Replacements in a lysozyme minibinder

The target is lysozyme, with this sequence: MSLRNKIAIGALTGVLGMTGALVSWFEGRSLVAYLDPVGIPTICEGVTLGVKLGDQATPAQCDQLLLRELRIALTAVDRQVRMPLPDTRRAALGSFVYNVGERQFSSSTLLRLLNSGDVRGACAQLSRWVYAGGKELAGLVHRRAAEREMCEVGL

The starting minibinder has this sequence: RRRFRRLSPFLRFMYRAFLRFAELLGNTEFRRRFSDGDRGFDDFVDFLRRLFGRFDFRRFDLR

Predicted starting complex, target first:
């Protein structure tokens, strides 16, 4: 296998592939718009922007939305984190940002601790992000625990 | 055979997701390397273990 092919496989199965698989695992996929726990119309892998009840998507449409949203989330991580991240931690943070959004990430204690060098403290902050509409959701507790363990690989 | 690897819903999901992303991104080399049935899955799990080290993927099966 050529060096170019090895680099291409690494890039595909690196952060983008890991983050995409994690997001798909936690979000599931719906081809028909539904209301999330706080009443926001949602479709595909947790996509909410511009979504109305009654909307439908093909699998191919969901794939393109997922890829676009993944790139947005990972770009936010890469822009705002000012320290080296191993791929597993970058993917965990990408999955987190995909779920909570760039605005919440930008102002988070998690990001502040990470940029100050407190990596273990930053990963621990994931456990706080388990509420929607003022209620603790078991699905978010499970998701954050998994993201935290992945964030802590290598520590 | 590594029985627990084959029974993990998370690892099976990851395998299918990576193959789907390989198709979406046009990475034919990944598909050639990892698409051969159970052999492809076993090779993929070994590839993941090199990326994640000693991480226990079974913990994700409690989503």
């Amino acid at each position: 296998m050529s060096l170019r092919n090895k680099i291409a496989i690494g890039a595909l199965t690196g952060v983008l592939g890991m983050t995409g698989a994690l997001v798909s695992w936690f979000e599931g996929r719906s081809l028909v718009a539904y209301l999330d726990p706080v009443g926001i119309p949602t479709i595909c892998e947790g996509v909410t922007l511009g979504v109305k009840l009654g909307d439908q998507a093909t699998p191919a449409q969901c794939d393109q939305l997922l890829l676009r949203e993944l790139r947005i989330a990972l770009t936010a991580v890469d822009r705002q984190v000012r320290m080296p991240l191993p791929d597993t931690r970058r993917a965990a943070l990408g999955s987190f940002v995909y779920n909570v959004g760039e605005r919440q990430f930008s102002s988070s204690t998690l990001l502040r601790l990470l940029n100050s060098g407190d990596v273990r403290g930053a990963c621990a902050q994931l456990s706080r992000w388990v509420y929607a509409g003022g209620k603790e959701l078991a699905g978010l507790v499970h998701r954050r625990a998994a993201e935290r363990e992945m964030c802590e690989v290598g520590l | 055979r590594r029985r627990f690897r084959r029974l993990s819903p998370f690892l099976r999901f990851m395998y299918r997701a990576f193959l789907r992303f390989a198709e979406l991104l046009g990475n034919t080399e990944f598909r050639r390397r990892f698409s051969d049935g159970d052999r492809g899955f076993d090779d993929f799990v070994d590839f993941l273990r090199r990326l994640f080290g000693r991480f226990d993927f079974r913990r994700f099966d409690l989503r």

Every structure and every effect on binding described here comes from computation, not experiment.

Does A22G+F60W+R63Y leave the binder better or worse than the starting design, the first incumbent?

Prediction: Worse. The variant cannot be placed reliably. Originally, F60 in helix 4 lies against target L22, F26, A146 and M150, the terminal R63 meets target W25, and A22 in helix 1 grazes target L12. Tryptophan may be too bulky, or glycine may loosen the helix.

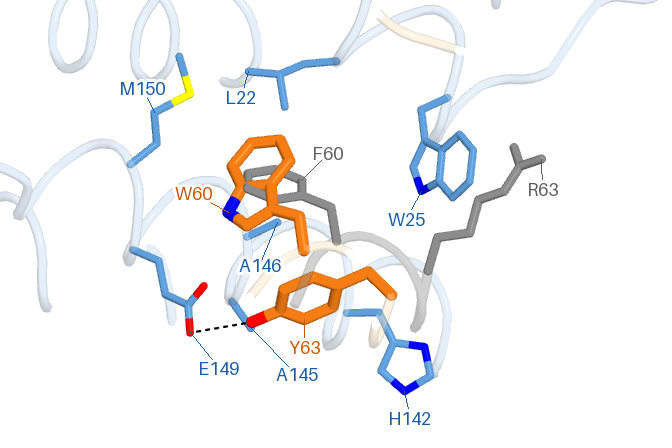
F60W and R63Y near target L22, W25 and M150, with old side chains gray, new ones orange and target residues blue. The close-ups each come from a single predicted structure, whose polar contacts are dashed; some don't hold up in repeat predictions, and the text doesn't count them.

True or false: F13T+N27F would boost affinity.

Prediction: False; affinity drops sharply, and no dependable pose emerges. F13 in helix 1 had covered target S24 and W25, which threonine may be too short to do. Phenylalanine could also crowd loop position 27, beside target L12.

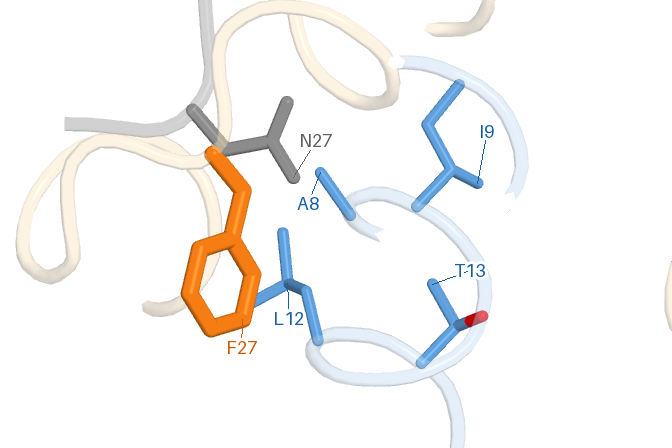
N27F, overlaid on the earlier pose, near target I9, L12 and T13.

How does F13H+N27D+F60Y rate as a modification?

Prediction: Highly beneficial, most likely, and it becomes the incumbent. H13 still packs on target S24 and W25 but adds hydrogen bonds to S24 and the backbone of A21 and W25. D27 hydrogen-bonds to target T13 and the G10 backbone, and Y60 to target E149 and the A145 backbone. Similar-sized residues with new polar partners plausibly explain the gain, though none can be credited alone.

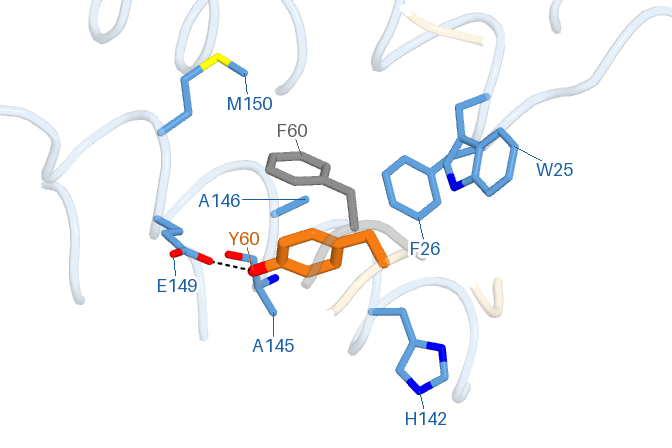
F60Y near target W25, A145, A146 and E149.

What happens to affinity when A17V+F55V is introduced?

Prediction: Affinity rises, and both replacements carry forward. In helix 1, V17 reaches target G20 as well as A21, probably filling space above these small residues. Loop residue V55 keeps target E149 but gives up M150. Binder Y60 loses its hydrogen bonds to target A145 and E149, so those appear dispensable.

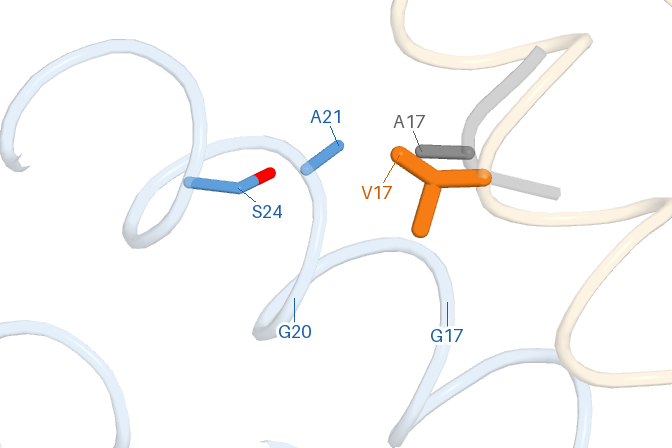
A17V near target G17, G20, A21 and S24.

Does P9R+F18I+L24N strengthen the binder's hold?

Prediction: No, binding gets much weaker. All three lie in helix 1. F18 had spanned target T13, G14, G17 and M18, whereas isoleucine packs only on G17. N24 merely brushes target D63 and L67, where leucine packed, and R9 only skims target W25. Lost hydrophobic coverage is the likely cost.

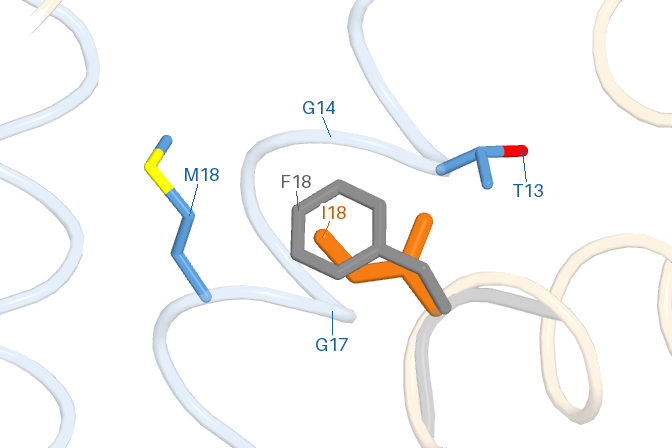
F18I near target T13, G14, G17 and M18.

Is the binder better or worse than the incumbent with F18D+R20K+F21G?

Prediction: Far worse, with no trustworthy pose. Helix 1 loses the F18 ring and that of F21, which lay against target L16, G17, G20, L66, L67 and L70. A carboxylate and a glycine are poor substitutes on such nonpolar surfaces. Lysine at least retains the charge that paired R20 with target D63.

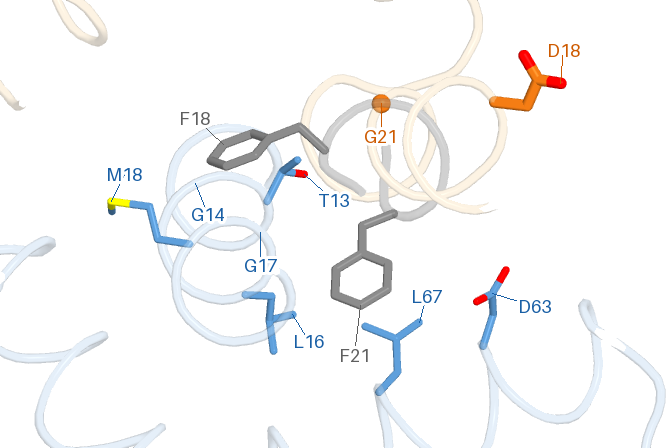
F21G and F18D, overlaid on the earlier pose, near target T13, L16, M18 and L67.

True or false: R20P+R59Y+Y60K would raise affinity.

Prediction: False; affinity falls steeply, and the complex is left uncertain. The replacements remove the charges behind the salt bridges from R20 to target D63 and from R59, in helix 4, to target E149. They also remove the Y60 ring from target L22 and A146, while proline probably distorts helix 1.

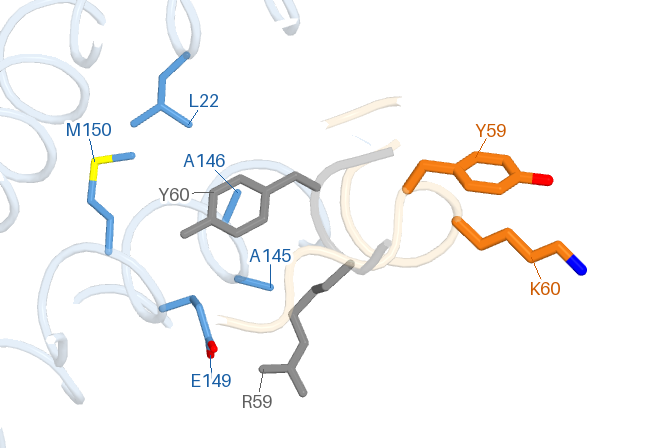
Y60K and R59Y, overlaid on the earlier pose, near target L22, A146 and E149.

How would you rate F21D+A22R?

Prediction: Very harmful, most likely; no convincing arrangement is found. Aspartate would put a charge among the target leucines that F21 covered. Arginine may also fit poorly where the small A22 just reached target T13.

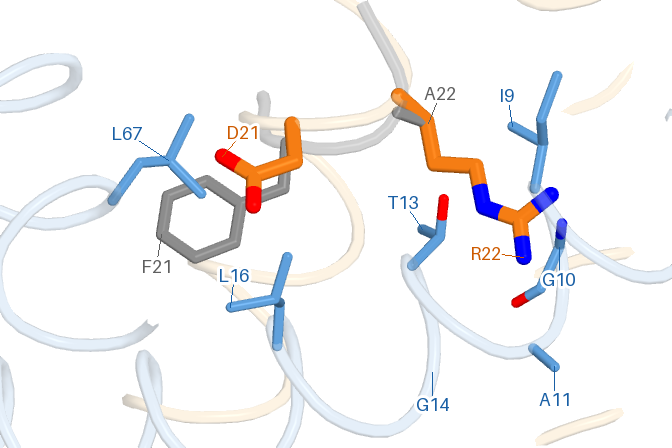
F21D and A22R, overlaid on the earlier pose, near target T13, L16 and L67.

What does P9R+E29D+F47Y do to affinity?

Prediction: Affinity rises, making this the incumbent. R9 rests on target W25 as proline did. D29 in helix 2 and Y47 in helix 3 lightly touch target K6 and G14, respectively, where their predecessors had no stable contact. These small shifts do not clearly explain the gain, but they suggest P9R was not the main problem alongside F18I+L24N.

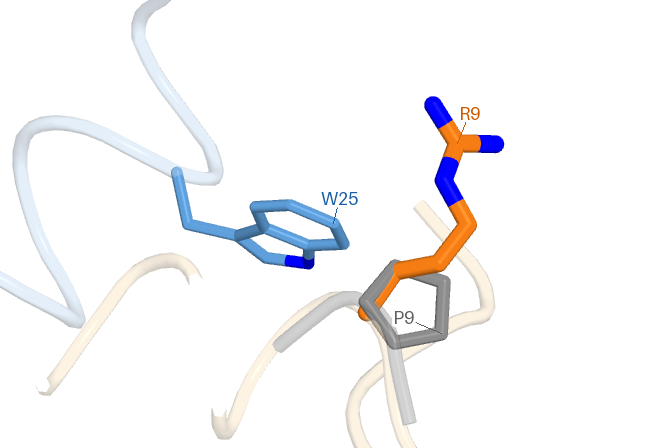
P9R beside target W25.

Does E23A+R39D tighten binding?

Prediction: No, binding stays roughly where it was, and the incumbent is kept. Neither position 23 in helix 1 nor position 39 in helix 3 holds a lasting target contact before or after, which probably explains why their charges matter little.

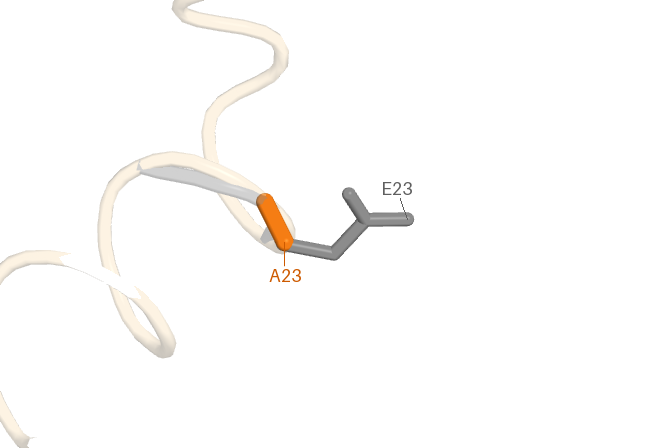
E23A, with no target residue close enough to draw.

Does F21K+F30Y+R59L leave binding better or worse than the incumbent's?

Prediction: Far worse, and the pose is unresolved. Lysine brings a positive charge to the target leucines around F21, likely as unwelcome as a negative one. Leucine cannot reproduce the salt bridge from R59 to target E149, and F30 in helix 2, formerly against target T13, gains a hydroxyl of unknown effect.

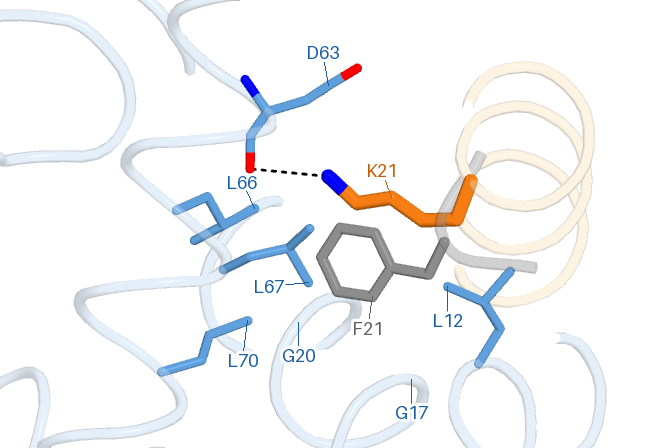
F21K near target G20, L66, L67 and L70.

True or false: H13D+V55D+D61I would improve affinity.

Prediction: False; affinity goes down substantially. D13 only grazes target W25, losing histidine's packing and hydrogen bonds, so polarity alone seems insufficient here. D55 leaves target E149, perhaps repelled by it, and I61 in helix 4 loses aspartate's faint contact with target W25.

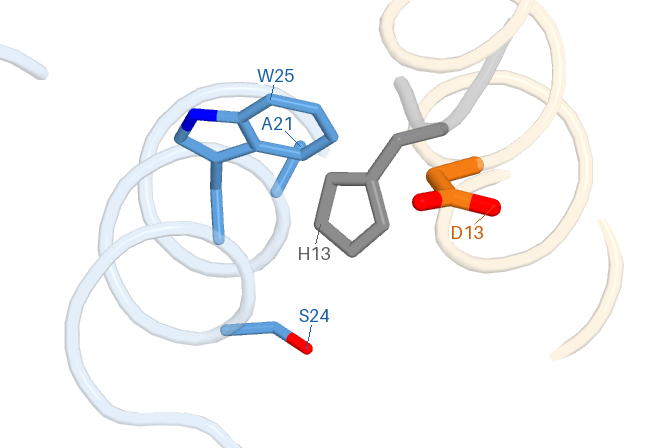
H13D near target A21, S24 and W25.

How does F10G+F52L+R59E rate?

Prediction: Harmful, most likely. In helix 1, glycine gives up the packing of F10 on target A21, L22 and W25. In helix 3, leucine only skims target M18, T88, M150 and V153, against which F52 nestled. E59 turns the salt bridge with target E149 into a meeting of like charges. Each could contribute.

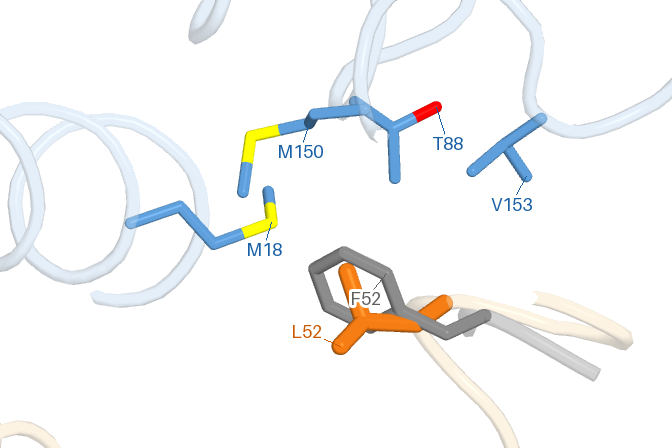
F52L near target M18, T88, M150 and V153.

What happens to affinity with F10Y+F21S+D61R?

Prediction: Affinity falls a long way. Y10 keeps target W25 but loses A21 and L22, perhaps because its hydroxyl suits that nonpolar spot poorly. The small S21 no longer reaches target L66, L67 or L70. R61, like aspartate, hardly meets target W25, so the lost packing is the likelier cause.

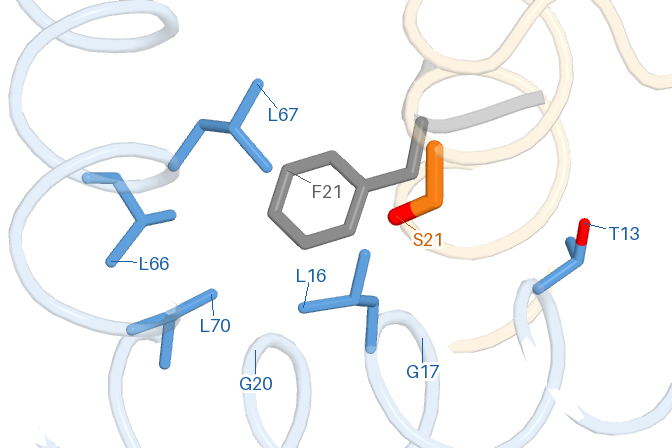
F21S near target L16, L66, L67 and L70.

Does F10M+A22N strengthen the hold on the target?

Prediction: No, binding weakens greatly. M10 retains only target W25, suggesting that hydrophobicity without phenylalanine's shape is not enough. N22 brushes target T13 as alanine did, but nearby binder L24 loses target L67, and binder L25 loses target L12 and L16. Asparagine, a poor helix former, may unsettle this stretch.

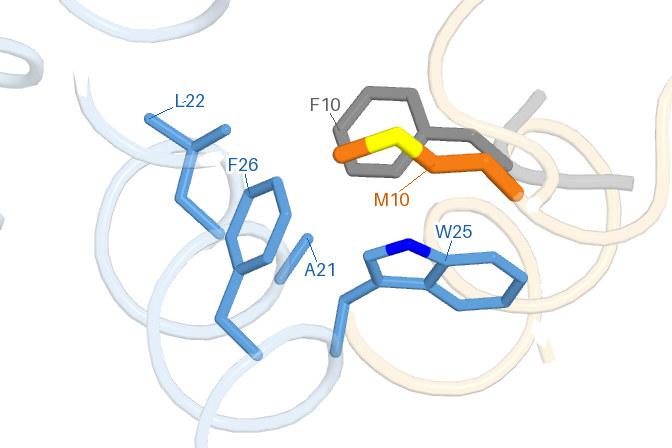
F10M near target A21, L22, W25 and F26.

Is M14L+R20K+Y60Q better or worse than the incumbent?

Prediction: Far worse. L14 in helix 1 still packs on target A21, and K20 preserves the salt bridge to target D63. Q60, however, scarcely touches target E149, losing tyrosine's packing and backbone hydrogen bonds, and binder F10 slips off target A21 and L22. The missing ring is the leading suspect, though it is not tested alone.

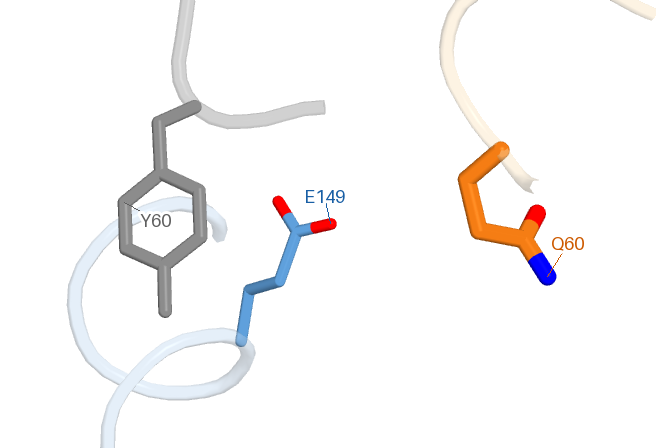
Y60Q beside target E149, with the old binder overlaid on the new pose.

The best design overall carries P9R+F13H+A17V+N27D+E29D+F47Y+F55V+F60Y. It has a confidently modelled interface and is predicted to bind far better than the start.

Its sequence is: RRRFRRLSRFLRHMYRVFLRFAELLGDTDFRRRFSDGDRGFDDFVDYLRRLFGRVDFRRYDLR

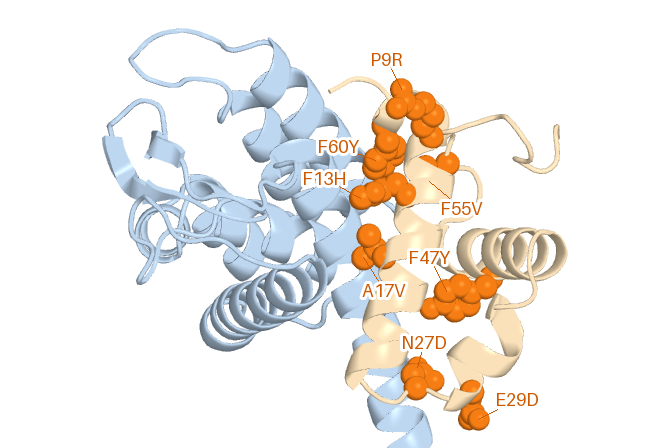
The whole final complex, with the target pale blue, the binder pale orange and side chains that differ from the start as orange spheres.

For this target, the predictions favor a helix 1 with a broad hydrophobic face: binder F10 against target A21, L22 and W25, F18 across target T13 to M18, and F21 among target L16, L66, L67 and L70. Binder V17 covers the small target residues G20 and A21, L24 and L25 extend the packing, and F52 adds a ring against target M18 and M150.

They also favor polar groups with specific partners: binder H13 at target S24 and W25, D27 at target T13, and positive charges at binder positions 20 and 59 facing target D63 and E149. Binder position 60 does best with tyrosine, which combines packing with hydrogen bonds to the target backbone.

The predictions disfavor shrinking or charging the interface phenylalanines, replacing binder A22, putting acids near target E149, and trading H13 or Y60 for ringless polar residues. Even tyrosine or methionine at binder position 10 loses packing, whereas positions 23 and 39 appear tolerant. Because replacements always come in groups, each single-position preference remains an inference.